Student: The target is a bacterial DUF5615 domain-containing protein: MIILDENILEGQRLLLDASRLAPRQIGVDIGRKGLKDEEIIVLLRRQRDATFFTRDAGFYMPNLRHRSYCLVVLSVGQNEVATFIRRFLRHPDFDTQAKRMGRVVRISHAGLAVWRLRSQTEIRTVWSRLR

The starting minibinder is: QKEKKEKEAKLLKELVDAFMEQYMEGFYEIAEAGGIPAEFDEEKAEKLKKKLEKMNMKELMKYMKEFFAYVDKALEEIAEKNQ

All structures here are computed rather than measured, so every effect on binding is a prediction.

What does Phe68Gln/Ala69Asp do in the binder's third helix?

Tutor: It comes out far behind in the prediction. Phe68 originally rests against the target's Leu15, Ala18, Ser19 and Arg86, while Ala69 only grazes its Arg20. The variant has no reliable docked position. Losing a ring from a largely nonpolar patch is a plausible cause, but the edits aren't separated.

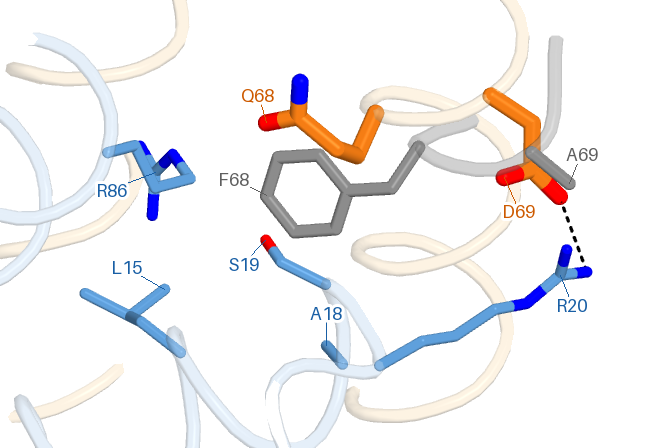
Phe68Gln/Ala69Asp near target Leu15, Ala18, Ser19, Arg20 and Arg86, with old side chains gray, new ones orange and target residues blue. Here and below, any dashes link polar atoms that lie close in one sampled model; the text follows the consensus of the predictions, so the two can differ.

Student: And Asp72Ala/Leu75Phe, further along that helix?

Tutor: This is expected to reduce affinity sharply. Asp72 forms salt bridges with the target's Arg20 and Arg90, which alanine cannot do. Leu75 brushes Arg90, but phenylalanine finds no lasting partner. The binder's Gln22 also loses its hold on the target's Leu15 and Thr83. The starting sequence remains the working design.

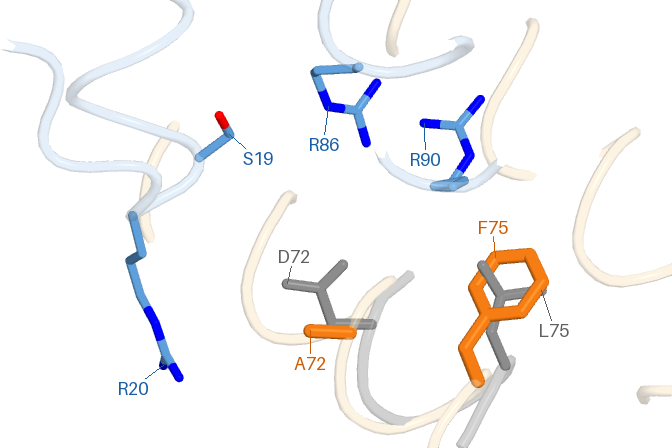
Asp72Ala/Leu75Phe beside target Ser19, Arg20, Arg86 and Arg90.

Student: What about Phe68Met alone?

Tutor: It is predicted to impair binding. Methionine still meets the target's Leu15, Ala18 and Ser19, but misses Arg86. A flexible chain probably covers this patch less well than a broad, rigid ring.

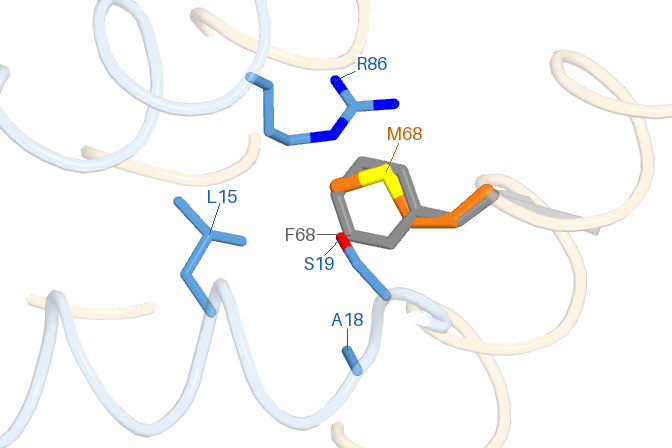
Phe68Met against target Leu15, Ala18, Ser19 and Arg86.

Student: How does Glu29Asp/Glu32Val fare, in the first helix?

Tutor: It comes out about level in the prediction and isn't adopted. The shorter Asp29 keeps the salt bridge to the target's Arg90. Val32 gives up glutamate's packing on the target's Arg129 and Leu130 and its hydrogen bond to the Leu130 backbone, suggesting that these loop contacts matter little here.

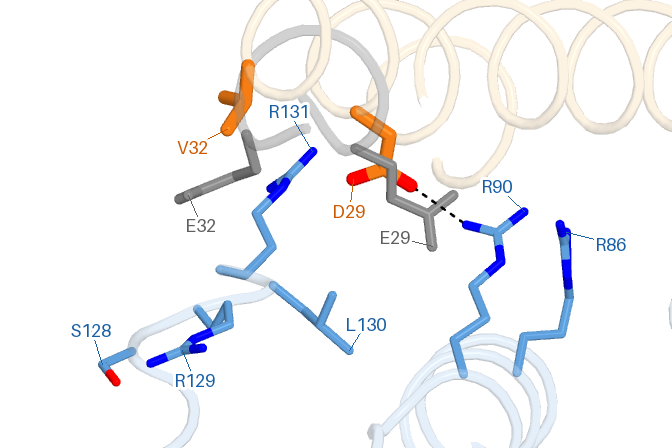
Glu29Asp/Glu32Val near target Arg86, Arg90 and the stretch from Ser128 to Arg131.

Student: What happens with Glu25Asp/Phe68Leu?

Tutor: Affinity is expected to fall. Asp25 preserves the salt bridge to the target's Arg87 and adds contact with Thr83, while Leu68 no longer reaches the target's Leu15. The binder's Leu75 gains packing on Arg90, but its Gln22 loses a hydrogen bond to Thr83. I suspect the missing ring, though either edit could contribute.

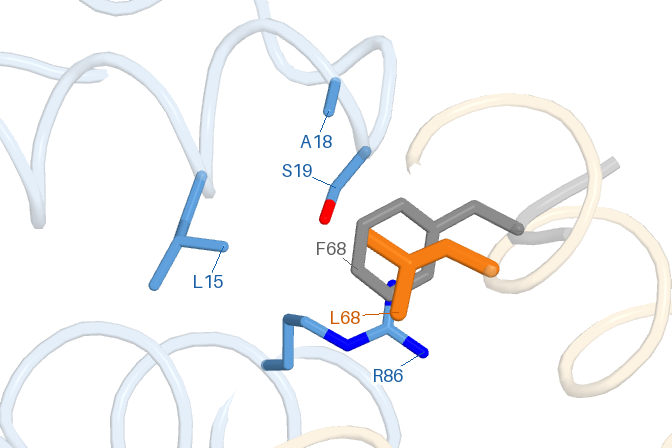
Phe68Leu with target Leu15, Ala18, Ser19 and Arg86.

Student: And Glu25Trp/Phe68Met?

Tutor: That pair comes out behind in the prediction. Trp25 lies against the target's Thr83 but cannot form the salt bridge to Arg87. Met68 keeps all of phenylalanine's partners this time, and the binder's Met64 picks up the target's Leu15. Since Phe68Met alone also falls behind, tryptophan's share is unclear.

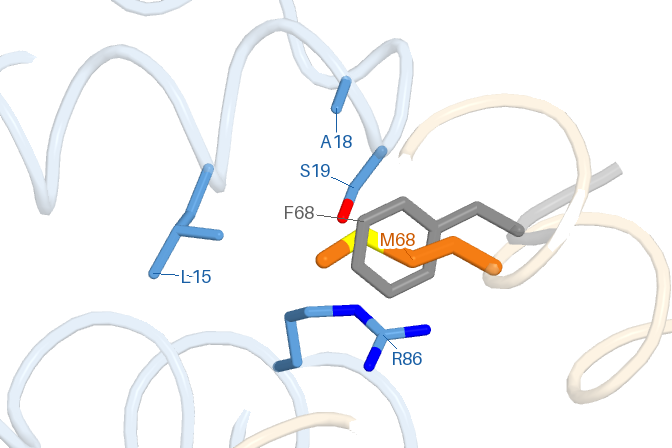
Phe68Met beside target Leu15, Ala18, Ser19 and Arg86.

Student: What does Gln22Phe do?

Tutor: It is predicted to impair binding. Gln22 packs against the target's Leu15 and Thr83 and hydrogen-bonds to Thr83 and Arg86. Phenylalanine touches all of these, plus Ala82, but its ring cannot replace those bonds, and the binder's Phe68 loses Arg86. This site seems to favor a polar group over added bulk.

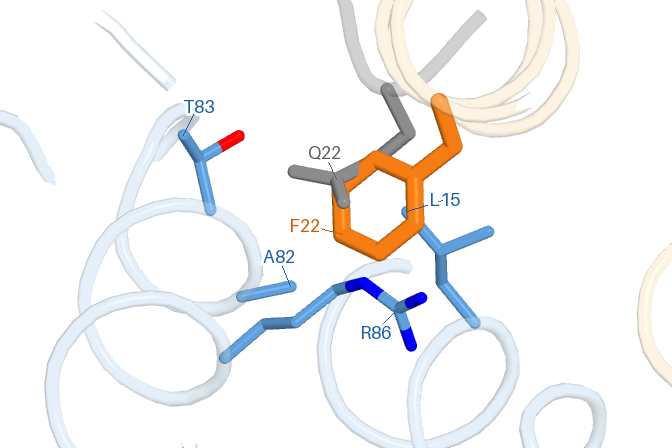
Gln22Phe among target Leu15, Ala82, Thr83 and Arg86.

Student: What about Ala18Gly in the binder's first helix?

Tutor: This is expected to enhance affinity, and it becomes the working design. The alanine lightly touches the target's Gln12, Leu15 and Asn79, whereas glycine only brushes Leu15. The binder's Glu29 gains a salt bridge to Arg86, while its Gln22 loses packing on the target's Leu15. Glycine usually destabilizes a helix, but removing the methyl group may let this one settle differently. The local contacts alone don't explain the gain.

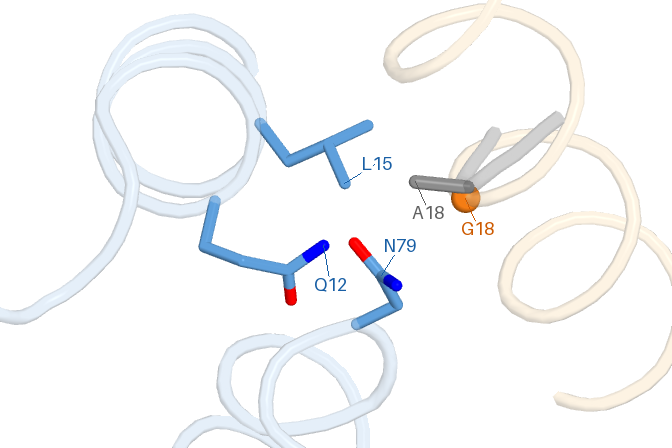
Ala18Gly near target Gln12, Leu15 and Asn79.

Student: From there, how does Leu15Asp/Glu29Asp do?

Tutor: The prediction puts it far behind. The binder's Leu15 sits against Gly11, Leu14 and Leu15 of a target helix, and Glu29 pairs with the target's Arg86 and Arg90. After the edits, no dependable binding arrangement emerges. Asp29 was tolerated in an earlier pair, so burying a charge among leucines is the likelier problem.

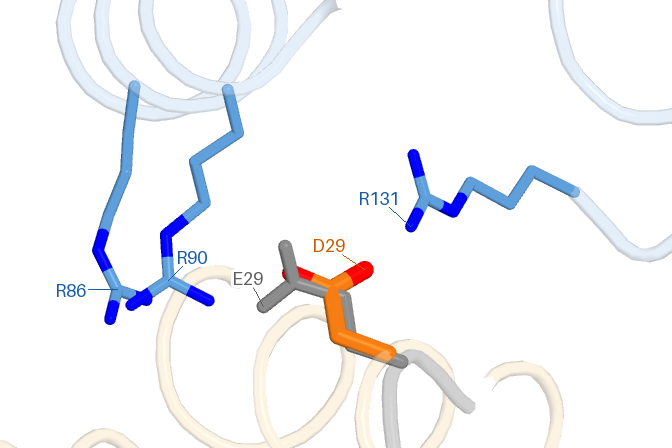
Glu29Asp, laid onto the earlier design's pose, near target Arg86, Arg90 and Arg131.

Student: And Glu25Gly/Met61Glu?

Tutor: A large loss of affinity is predicted. In the working design, Glu25 rests on the target's Thr83 and pairs with Arg87 and Arg131, all of which glycine gives up. Met61 covers the target's Ala18, whereas glutamate merely grazes Leu14. The binder's Gln22 also loses its bond to Thr83, and Glu29 its bridge to Arg86. Removing a paired charge and putting a charge on a nonpolar face could both hurt.

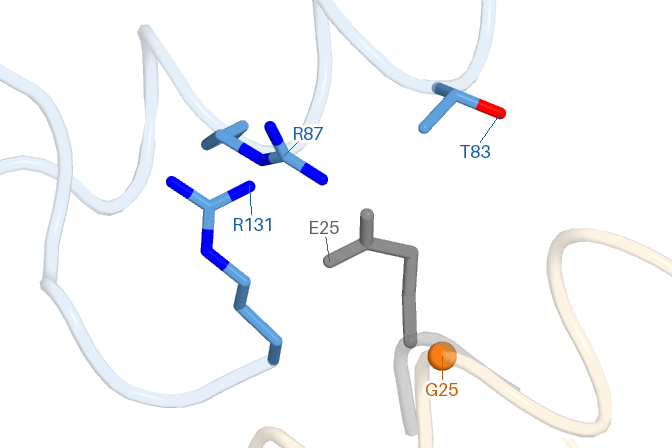
Glu25Gly beside target Thr83, Arg87 and Arg131.

Student: What comes of Glu21Phe/Met64Phe?

Tutor: It is predicted to improve binding, and both edits join Gly18 in the working design. Glu21 sat near the target's Glu80, where like charges repel. Phe21 instead packs against that loop's Asn79 and Glu80. In the third helix, Phe64 contacts the target's Leu15, where methionine contacted Ala18. The gain comes despite the binder's Gln22 losing its hydrogen bond to Thr83. Relieved repulsion and better nonpolar packing are both plausible, but neither edit is tested alone.

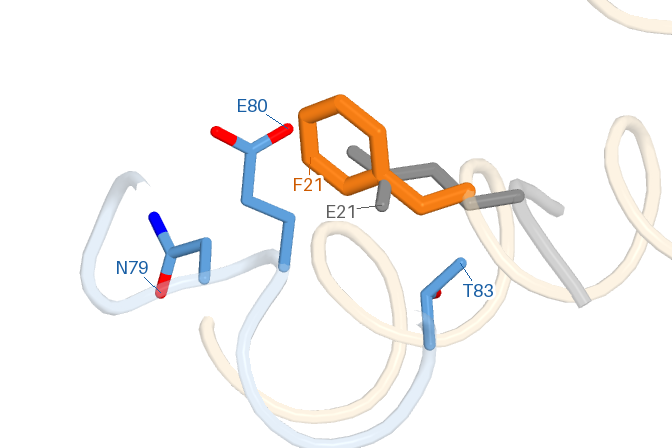
Glu21Phe with target Asn79, Glu80 and Thr83.

Student: What does Ala33Glu do?

Tutor: It comes out behind in the prediction. Neither side chain makes lasting contact with the target, although the binder's distant Met61 loses its packing on the target's Ala18. The contacts offer no clear cause.

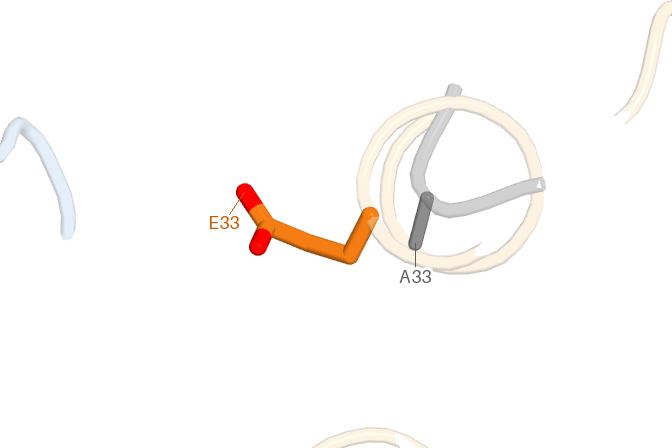
Ala33Glu, with no target residue close enough to draw.

Student: And Ala33Glu/Lys62Gly?

Tutor: This too is expected to reduce affinity. Neither position steadily touches the target before or after, and the binder's Gln22 gains packing on the target's Ala82. Glycine might loosen the third helix, but Ala33Glu falls behind without it.

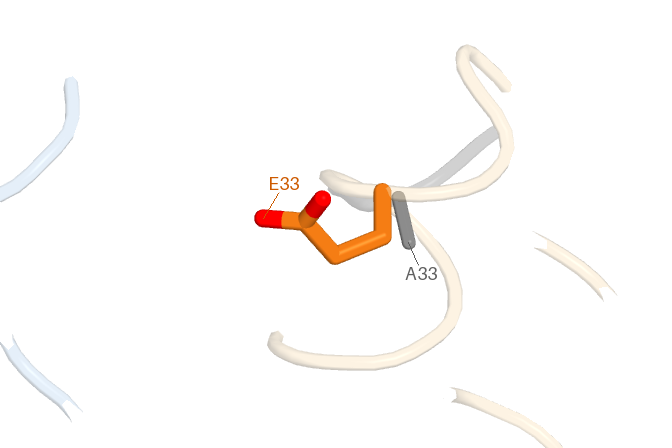
Ala33Glu, with no target residue within drawing range.

Student: What about Leu15Val/Ala33Glu?

Tutor: Weaker binding is predicted. The shorter Val15 keeps contact with the target's Leu15 but loses Gly11 and Leu14, while Glu33 again has no steady partner. With Ala33Glu present, we can't assign the loss to valine.

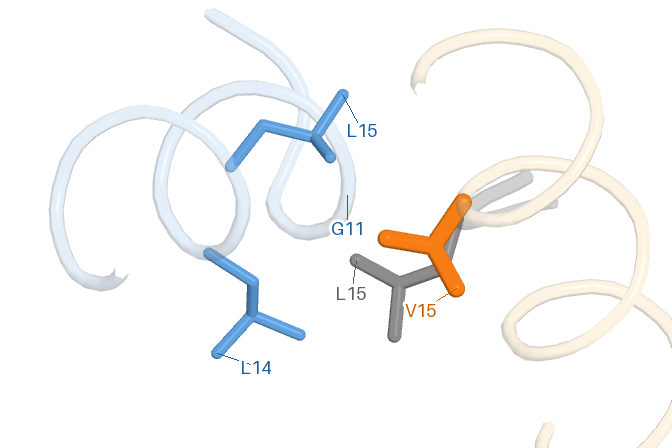
Leu15Val facing target Gly11, Leu14 and Leu15.

Student: Then how does Leu15Val do by itself?

Tutor: Predicted affinity is essentially unchanged, so the working design keeps leucine. Valine touches the target's Gly11 and Leu15, giving up only Leu14. A smaller nonpolar side chain seems sufficient, which points to Ala33Glu as the cost in the previous design.

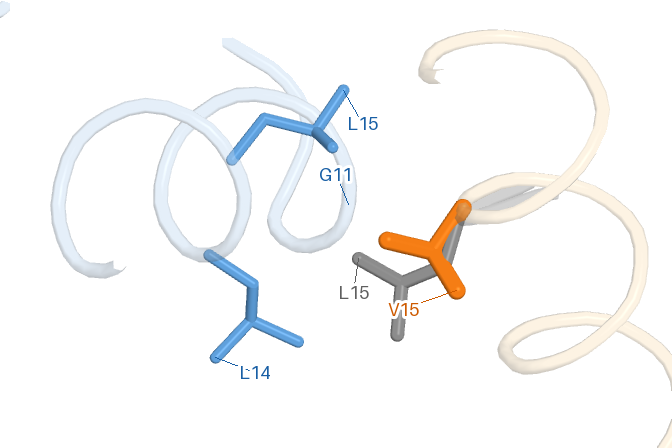
Leu15Val beside target Gly11, Leu14 and Leu15.

Student: What does Gln22Phe do in the current working design?

Tutor: Again it is predicted to impair binding. Here Gln22 packs on the target's Thr83 and hydrogen-bonds to the Ala82 backbone. Phenylalanine touches Thr83 and Arg86 but forfeits that bond. The binder's Phe21 trades Asn79 for Thr83 and Phe84, its Glu32 picks up Arg129, and its Glu29 loses the bridge to Arg86. In both backgrounds, extra packing apparently fails to make up for glutamine's hydrogen bonding.

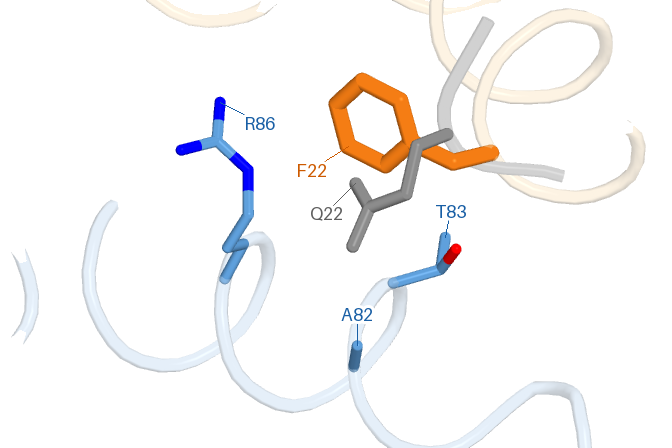
Gln22Phe near target Ala82, Thr83 and Arg86.

Student: And Tyr28Asp?

Tutor: It is expected to reduce affinity greatly. Tyr28 lies against Leu130 in the target's terminal loop, while aspartate only skims Arg131. The binder's Gln22 also exchanges its hydrogen bond to Ala82 for simple packing. A negative charge might seem suited to this arginine-rich area, but it probably cannot substitute for a ring covering leucine.

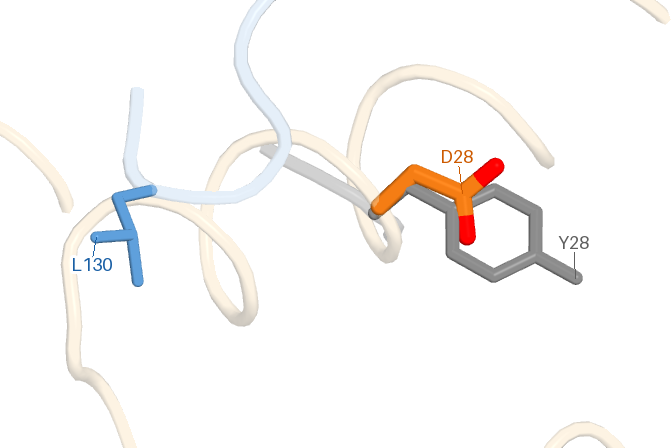
Tyr28Asp next to target Leu130.

Student: How about Ala33Glu/Asp72Asn?

Tutor: That comes out far behind in the prediction. Asp72 now forms salt bridges with the target's Arg86 and Arg90, while neutral asparagine manages only a hydrogen bond to Arg90. Glu33 remains unpartnered, and new packing by the binder's Gln22 on Ala82 and Tyr28 on Arg131 doesn't compensate. The drop exceeds that of Ala33Glu alone, suggesting that the charge at 72 matters.

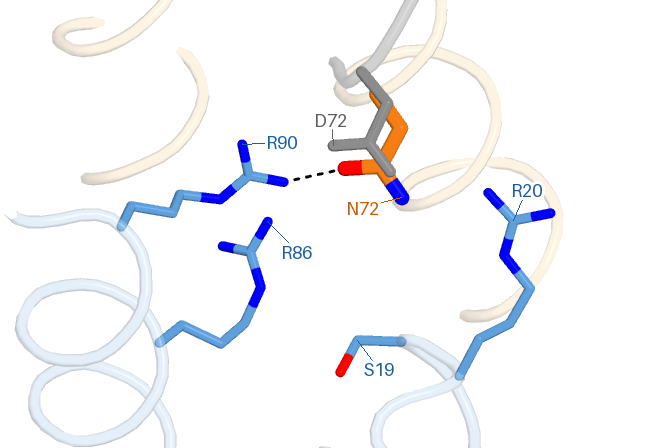
Asp72Asn near target Ser19, Arg20, Arg86 and Arg90.

Student: Which design is best overall?

Tutor: The one carrying Ala18Gly/Glu21Phe/Met64Phe, which comes out far ahead of the start in the prediction and has a confidently modeled interface. Its sequence is: QKEKKEKEAKLLKELVDGFMFQYMEGFYEIAEAGGIPAEFDEEKAEKLKKKLEKMNMKELMKYFKEFFAYVDKALEEIAEKNQ

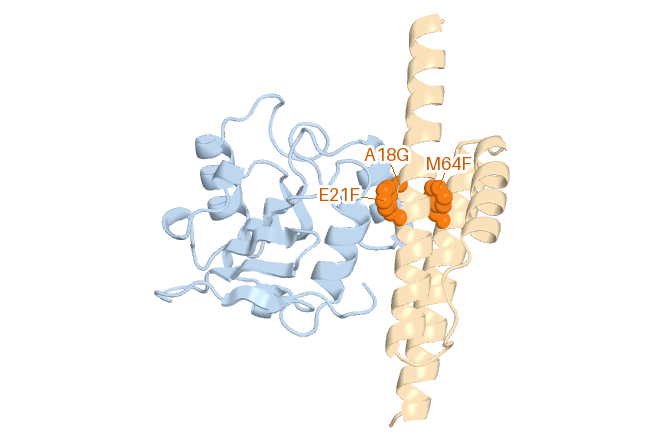
The final complex, with the target pale blue, the binder pale orange and side chains that differ from the start as orange spheres.

Student: So what does this target want from a binder?

Tutor: The predictions favor nonpolar cover for the target helix bearing Leu14, Leu15 and Ala18. The binder supplies it through Leu11, Leu15, Phe19, Met57, Met61, Phe64 and Phe68. Valine can serve at 15, but 68 does best as phenylalanine. Rings also suit the target's loops, with Tyr28 on Leu130 and Phe21 by Asn79 and Glu80, though Phe21 and Phe64 are supported only as a pair.

They also favor acidic side chains facing the target's arginines: Glu25 toward Arg87 and Arg131, and Glu29 and Asp72 toward Arg86 and Arg90. Binder position 22 prefers hydrogen-bonding glutamine to phenylalanine, and 18 prefers glycine to alanine, while Glu32 looks more dispensable.

Avoid stripping those arginine partners of their charge, putting acids at 15, 28 or 61, or leaving one beside the target's Glu80. Glutamate at 33 is disfavored too, even though it makes no steady contact with the target.